Scientist: The starting design is a nanobody against coenzyme PQQ synthesis protein D (PqqD) from Desulfitobacteriaceae.

Target: MSSKSERIGLDSCVGRPKELPTAEVGGEVVMMSLDKGKYFALDSVGSRIWELMEKPQTVKEIIQCLLEEYEVDEQTCRNNVLEFLNKLDEEGLMELIEDR

Nanobody: QVQLQESGGGLVQAGGSLRLSCAASGHTVIINAMGWFRQAPGKEREFVGAIRLIFNLTSYADSVKDRFTISRDNAKNTVYLEMNNLKPEDTAVYYCAAGAGGSDDYRRRERYDYWGQGTQVTVSS

Modelled complex:
């Protein structure tokens, strides 16, 4: 599926949904979407993004942090973080914060 | 849930190259990593390489390092294994796998929840 990210861009502010059931197993996050009846697990990189979302942040700010922490080029980081966030959004695992 | 289909296998002479493809479809889960494994007759399935999807972070078995490259095409939900300088010992059925679990232990086959049917690669000497 191509571009369904009109909703989420670099200046979008993103955060964790309220009252999302989560658990941490061995430093990795597991989340449950109650309305979809599914479990979602994140590896260490995905868990780091989840950690950065503890307080609302723009996608650009998240990418900035990740570029300092990982050996990844800016275009790959930007594209793949947006892809990941769009997937979280589709599954109800993140919120757009409209007004900072 | 996730369906994986490998393609690109075949017969090639030693020193040659092949590119395998793995197309993913039917997904309603977050996939954290894609891996390539291979199994020669009479042997156990062994790790070849993996790509962690968030940053395209790749890792390879020592036996294929510097000869094999994993890449992906996000738009097509497809992962590739480019195999160069092939040797007879690379002869095997190659499997694509996808992991929805949260473990970073991407070298273990138990990390992966979905598997393709495999594609045969035969390297003649």
């Amino acid at each position: 599926m191509s571009s369904k990210s009109e909703r989420i861009g670099l200046d979008s502010c993103v955060g964790r949904p309220k009252e999302l059931p989560t658990a941490e197993v061995g430093g990795e996050v597991v989340m449950m979407s109650l309305d979809k009846g599914k479990y979602f697990a994140l590896d260490s990189v995905g868990s780091r993004i989840w950690e950065l979302m503890e307080k609302p942040q723009t996608v650009k700010e998240i990418i900035q942090c990740l570029l300092e922490e990982y050996e990844v080029d800016e275009q790959t980081c930007r594209n793949n973080v947006l892809e990941f966030l769009n997937k979280l959004d589709e599954e109800g695992l993140m919120e757009l914060i409209e007004d900072r | 849930q996730v369906q994986l289909q490998e393609s690109g296998g075949g017969l090639v002479q030693a020193g040659g190259s092949l590119r395998l493809s793995c197309a993913a479809s039917g997904h309603t889960v977050i996939i954290n990593a894609m891996g390539w494994f291979r199994q020669a007759p009479g042997k156990e399935r062994e790790f070849v390489g993996a790509i962690r999807l968030i940053f395209n972070l790749t890792s390879y078995a020592d036996s294929v390092k510097d000869r094999f490259t994993i890449s992906r095409d996000n738009a097509k939900n497809t992962v590739y294994l480019e195999m160069n300088n092939l040797k007879p010992e690379d002869t095997a059925v190659y499997y694509c796998a996808a992991g929805a679990g949260g473990s970073d232990d991407y070298r273990r086959r138990e990390r992966y929840d979905y598997w393709g049917q495999g594609t045969q690669v035969t390297v003649s000497s």

How does it sit?

Colleague: All structures and effects on binding here are computed, not measured. Numbering runs sequentially along each chain, with no antibody scheme.

CDR2 lies against the target's helices, with I54 on target V45, I49 and F84, and F55 among V45, L66, Y70, V72 and C77. Nearby, binder R52 forms a salt bridge with target D43. CDR1 meets a strand, where T28, I30 and N32 contact target K38, F40 and A41 respectively. In CDR3, D104 hydrogen-bonds to target S44, and framework R72 pairs with target E83.

Scientist: What does R to N at position 111 do?

Colleague: It is expected to help, and this variant becomes the parent sequence. The CDR3 arginine only grazes target D43, and the asparagine has no lasting contact, so the contacts don't explain the gain.

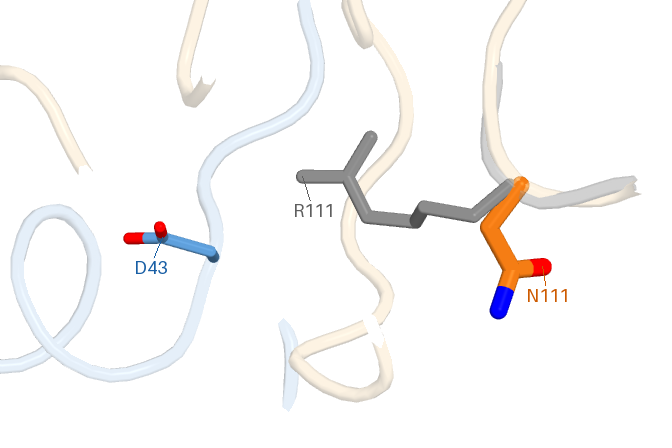
R to N at position 111 near target D43, with the old side chain gray, the new one orange and target residues blue. The close-ups each come from a single predicted structure, whose polar contacts are dashed; the text goes by what most predictions agree on, which may be fewer bonds.

Scientist: And I to L at position 54?

Colleague: The modelled interaction gets stronger, so leucine is carried forward. It keeps isoleucine's packing on target V45, I49 and F84 and also rests against N80. Hydrogen bonds to N80 shift from binder residues 53, 54 and 56 to the backbone of F55, while binder H27 gains one to target K87. Branching farther from the backbone may let leucine fit this greasy patch more comfortably.

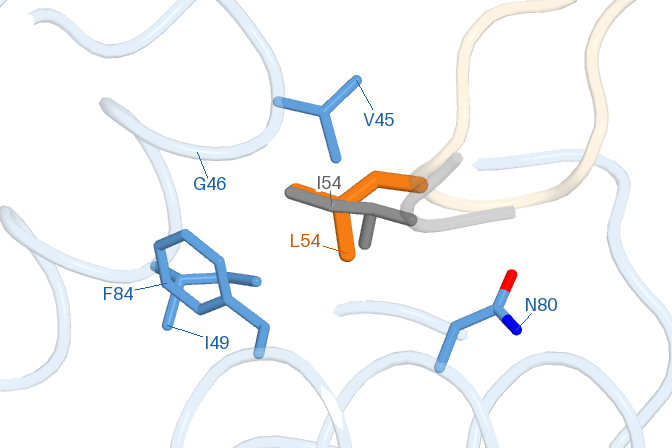
I to L at position 54, with target V45, G46, I49, N80 and F84.

Scientist: Suppose we combine T to S at position 28, I to S at 30 and L to E at 54.

Colleague: That is a far poorer predicted binder, with no reliable placement on the target. In the parent sequence, I30 covers target F40 and L42, and L54 fills the hydrophobic patch. Serine offers less nonpolar surface, and glutamate would be costly to bury. Either could hurt, but the mutations aren't separated here.

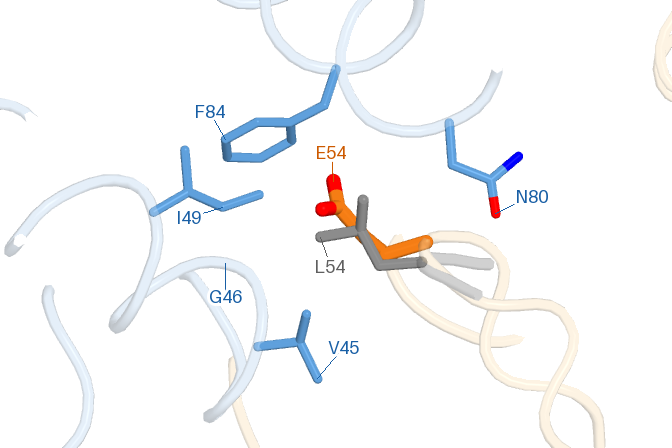
L to E at position 54, overlaid on the parent pose, with target V45, G46, I49, N80 and F84.

Scientist: How about T to S at position 28, G to D at 101 and D to N at 104?

Colleague: The variant underperforms in silico. S28 keeps the backbone hydrogen bond to target K38, and residue 101 still just brushes target A41. N104, though, loses aspartate's hydrogen bonds to target S44, and binder Y106 loses its bond to target D43. That makes position 104 a plausible cause, without isolating it.

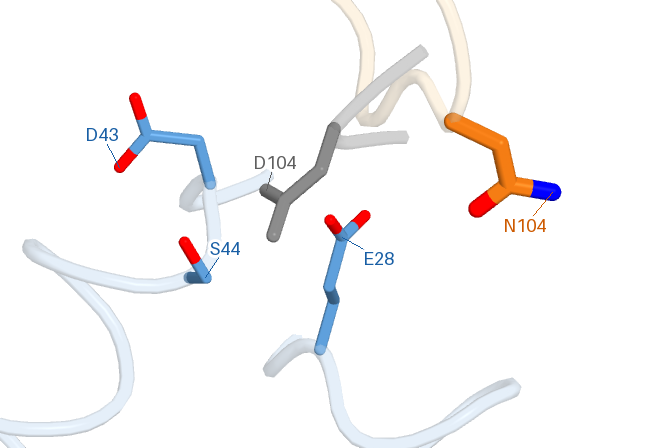
D to N at position 104, with target E28, D43 and S44.

Scientist: What happens with T to S at position 28, R to K at 52 and N to G at 56?

Colleague: The modelled interaction gets much weaker. S28 adds hydrogen bonds to target K38 and E91, and residue 56 has little contact either way. K52 loses both the salt bridge to target D43 and the hydrogen bond to S44. Lysine keeps the charge but may lack the reach and bonding geometry of arginine, though the result belongs to the whole combination.

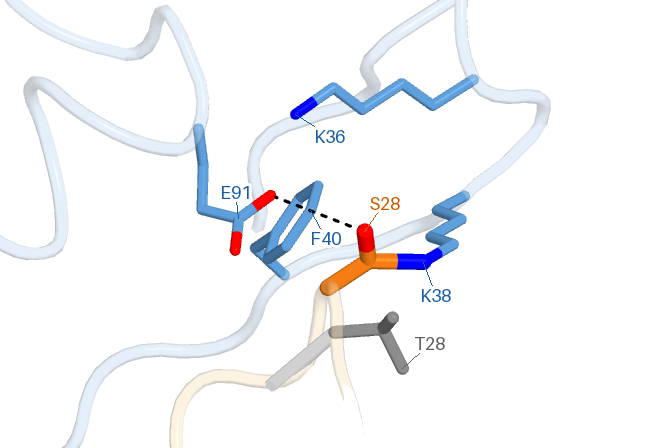
T to S at position 28, with target K36, K38, F40 and E91.

Scientist: Take T to Y at position 28, N to Y at 32 and D to I at 104.

Colleague: Together they are expected to hurt badly, and the complex has no trustworthy pose. Binder N32 normally hydrogen-bonds to the backbone of target A41 and nestles against L42 and D43, where a tyrosine might not fit. Isoleucine also can't reproduce the side-chain hydrogen bonding of D104. No single mutation can be blamed.

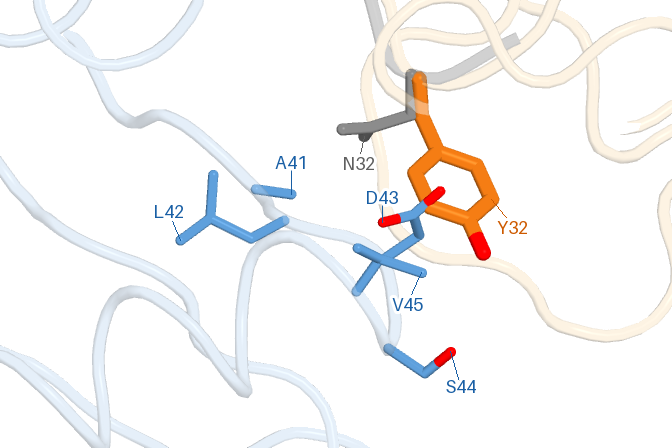
N to Y at position 32, overlaid on the parent pose, with target A41, L42, D43, S44 and V45.

Scientist: And T to Q at position 28, A to W at 100 and G to N at 102?

Colleague: This variant underperforms severely in silico and finds no convincing orientation. In the parent sequence, A100 and G102 of CDR3 both skim target A41. Larger residues could crowd that approach or reshape the loop, although Q28 may contribute too.

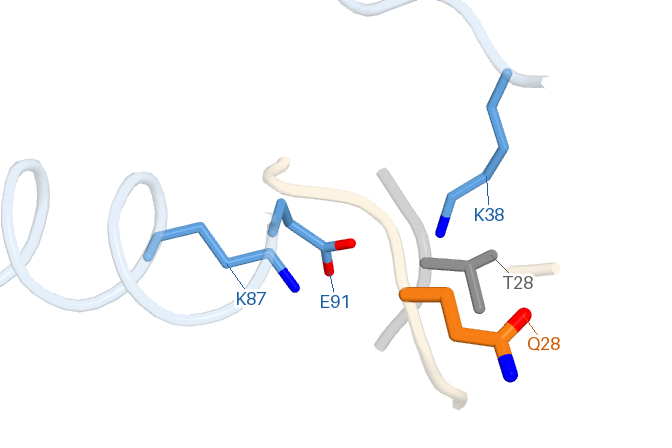
T to Q at position 28, overlaid on the parent pose, with target K38, K87 and E91.

Scientist: What about G to K at position 99?

Colleague: Predicted binding stays about the same, so the parent sequence stands. Neither residue makes a persistent target contact, which presumably leaves the new charge without a partner. Elsewhere, a few hydrogen bonds rearrange around target D43, N80 and K87.

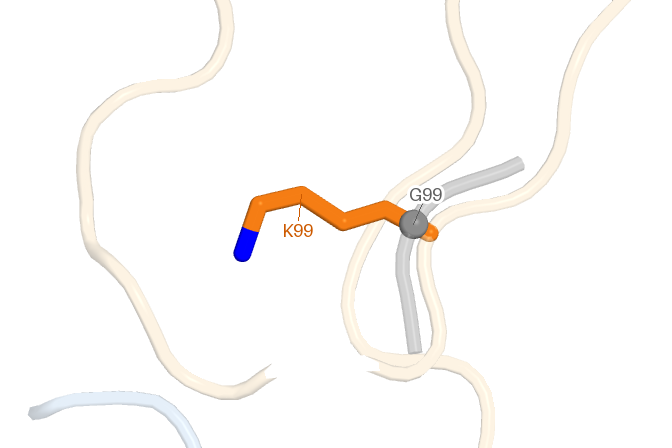
G to K at position 99, with no target residue close enough to be drawn.

Scientist: How does D to T at position 104 fare?

Colleague: It makes a much poorer predicted binder. Threonine loses the hydrogen bonds to the side chain and backbone of target S44, and binder Y106 lets go of target D43. Aspartate sits close to the acidic target residues E28 and D43, so removing its charge might seem attractive. But S44 lies at the start of a helix, where a carboxylate is well suited to accept hydrogen bonds, and those apparently outweigh the repulsion.

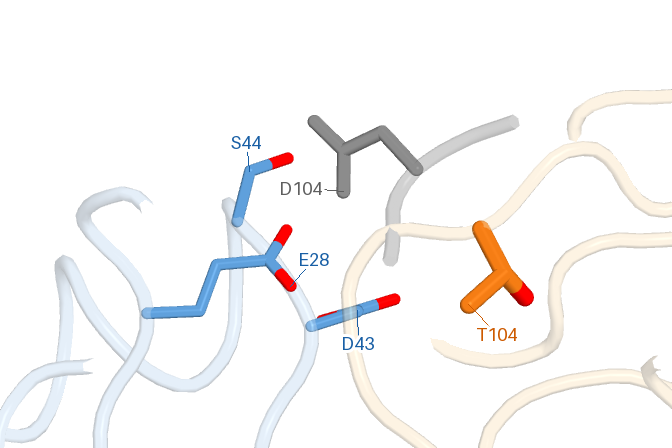
D to T at position 104, with target E28, D43 and S44.

Scientist: What does F to H at position 55 do?

Colleague: The modelled interaction weakens sharply, leaving no dependable pose. Phenylalanine occupies a largely hydrophobic pocket formed by target V45, L66, Y70, V72, C77, N80 and V81. Histidine's smaller, more polar ring probably fills it less well and costs more to strip of water.

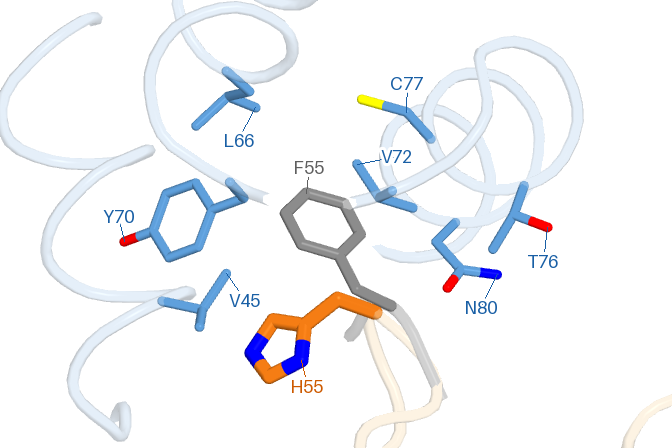
F to H at position 55, overlaid on the parent pose, with target V45, L66, Y70, V72, T76, C77 and N80.

Scientist: Consider R to H at position 52, N to R at 56 and D to W at 104.

Colleague: The set is expected to hurt greatly, and the binder's placement becomes uncertain. It replaces both R52 and D104, which grip target D43 and S44 in the parent sequence. Histidine is short and mostly neutral, while tryptophan is bulky and has no carboxylate. Their effects can't be separated from that of R56.

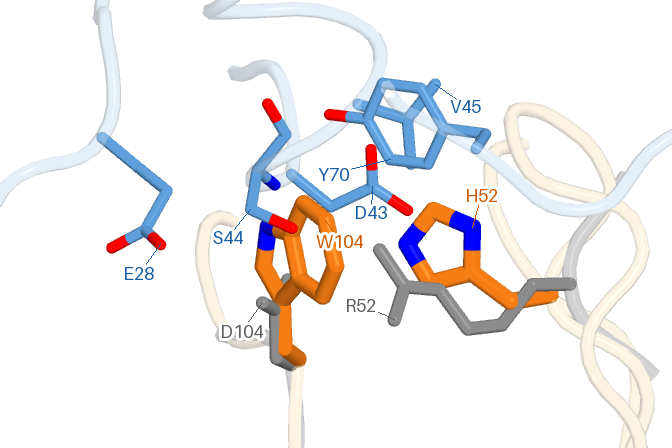
D to W at position 104 and R to H at 52, overlaid on the parent pose, with target E28, D43, S44, V45 and Y70.

Scientist: And T to S at position 28 alone?

Colleague: It performs on a par with the parent sequence in silico and isn't kept. Serine retains the backbone hydrogen bond to target K38 and adds a side-chain one. Threonine's methyl group seems dispensable, which suggests that the earlier combinations containing S28 suffer mainly from their other mutations.

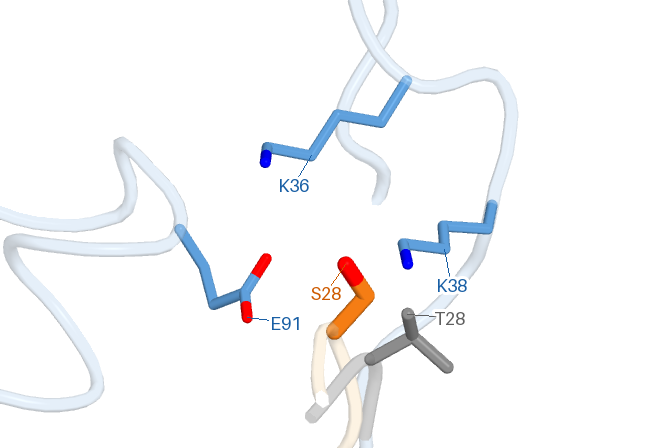
T to S at position 28, with target K36, K38 and E91.

Scientist: What about F to Y at position 55?

Colleague: Tyrosine gives a far poorer predicted binder, without a credible pose. It adds only a hydroxyl to the ring that packs among target V45, L66, Y70 and V72. The pocket may lack room for that group, or a partner to satisfy it.

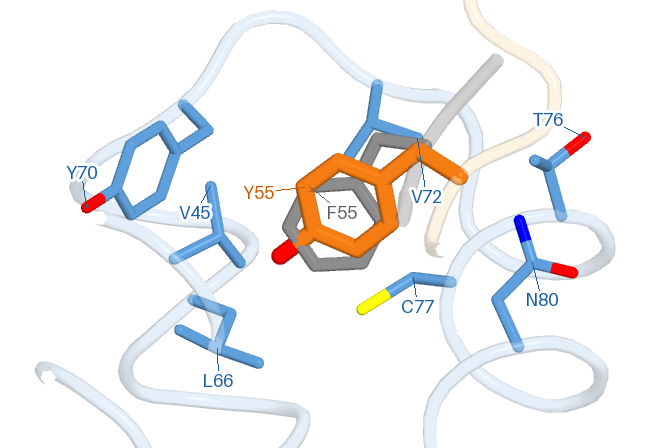
F to Y at position 55, with target V45, L66, Y70, V72, T76, C77 and N80.

Scientist: Suppose we make V to G at position 29, I to L at 31 and N to G at 56.

Colleague: The variant outperforms in silico, and all three mutations enter the parent sequence. Residue 29 stays marginal, now brushing target K87 and E91 instead of F40 and K87. Residue 31 has no stable contact before or after, and G56 gives up faint ones with target T76 and N80. Binder T28 switches its hydrogen bonding from target K38 to K87. The glycines may let the loops settle differently, but the contacts give no clear explanation and no mutation earns individual credit.

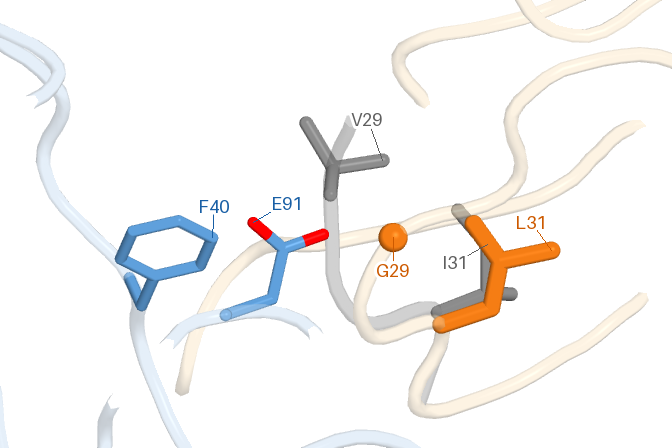
V to G at position 29 and I to L at 31, with target F40 and E91.

Scientist: How does F to A at position 55 compare?

Colleague: The modelled interaction gets far weaker. Of the pocket that phenylalanine fills, alanine reaches only target V45. With the histidine and tyrosine results, this suggests the site needs both bulk and a nonpolar ring.

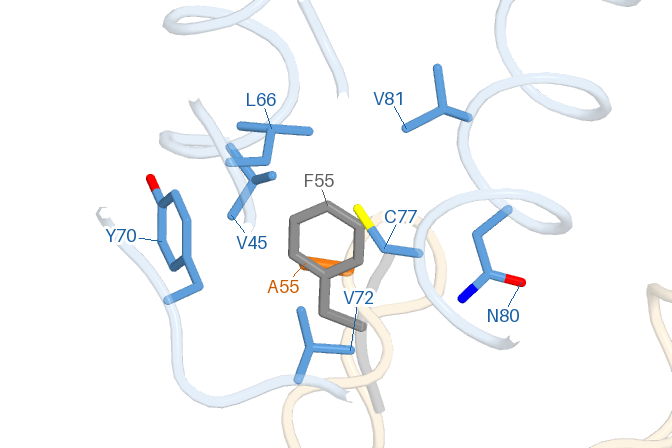
F to A at position 55, with target V45, L66, Y70, V72, C77, N80 and V81.

Scientist: And D to K at position 104?

Colleague: It is expected to hurt a great deal. Lysine might look complementary to target E28 and D43, yet it holds no contact with either and loses the bonds to S44. Binder N32 and L54 also lose some packing. As with threonine, aspartate's specific hydrogen bonds seem to matter more than the surrounding charge.

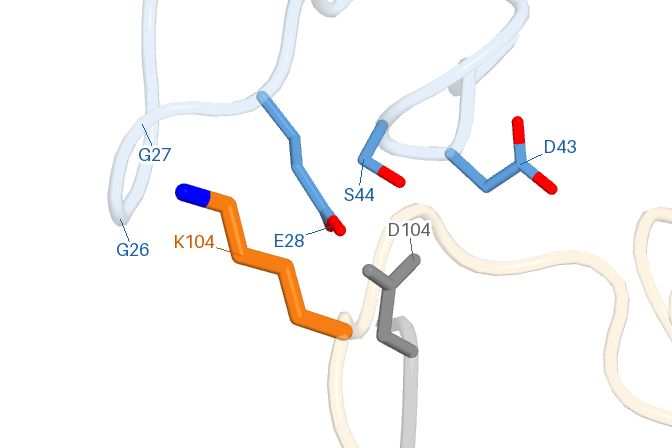
D to K at position 104, with target G26, G27, E28, D43 and S44.

Scientist: What does L to Q at position 54 do?

Colleague: It underperforms heavily in silico, with no well-defined pose. Glutamine is similar in size to leucine but would put a polar amide against target V45, I49 and F84. That fits the earlier glutamate variant and suggests polarity is unwelcome here even without charge.

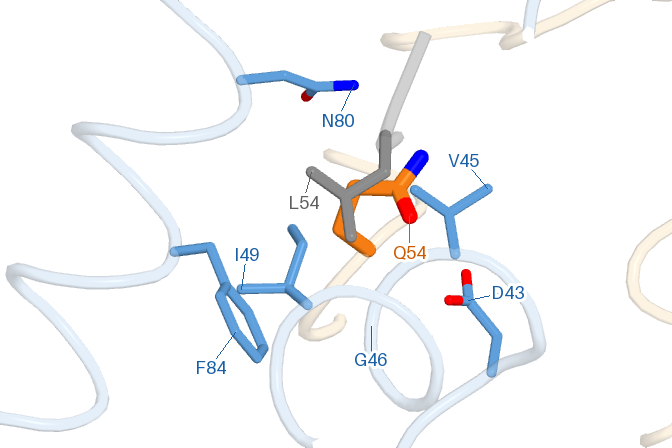
L to Q at position 54, with target D43, V45, G46, I49, N80 and F84.

Scientist: Which design comes out best overall?

Colleague: The one carrying V to G at position 29, I to L at 31, I to L at 54, N to G at 56 and R to N at 111. It is a far better predicted binder than the start, with a confidently modelled interface.

Final sequence: QVQLQESGGGLVQAGGSLRLSCAASGHTGILNAMGWFRQAPGKEREFVGAIRLLFGLTSYADSVKDRFTISRDNAKNTVYLEMNNLKPEDTAVYYCAAGAGGSDDYRRRENYDYWGQGTQVTVSS

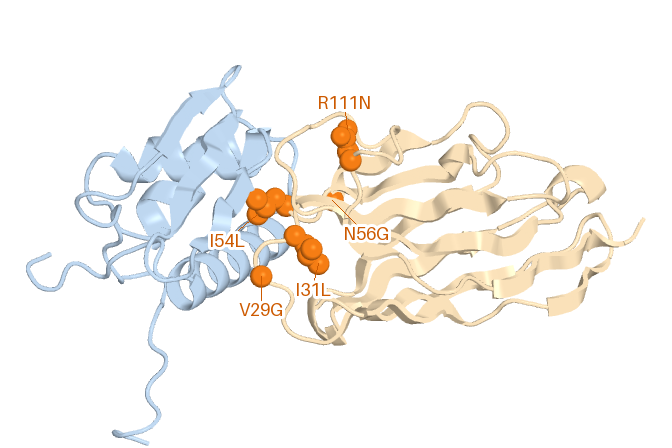
The whole final complex, with the target pale blue, the binder pale orange and side chains that differ from the start as orange spheres.

Scientist: So what does this target want from a binder?

Colleague: The predictions favor a hydrophobic CDR2 tip, with leucine at 54 against target V45, I49 and F84, and phenylalanine at 55 in the neighboring pocket. Beside it, they favor aspartate at 104 bonding to target S44 and, on less direct evidence, arginine at 52 pairing with target D43. Binder I30 on target F40, N32 on the backbone of target A41, Y106 on target D43 and R72 on target E83 support that core, though none is tested alone.

Peripheral positions look more forgiving: serine at 28 and lysine at 99 are tolerated, and asparagine is preferred to arginine at 111. The predictions argue against polar residues at 54, a smaller or more polar side chain at 55, and replacing D104 merely because its surroundings are acidic. They also suggest caution with bulky residues at 32, 100 and 102, which appear only in combinations.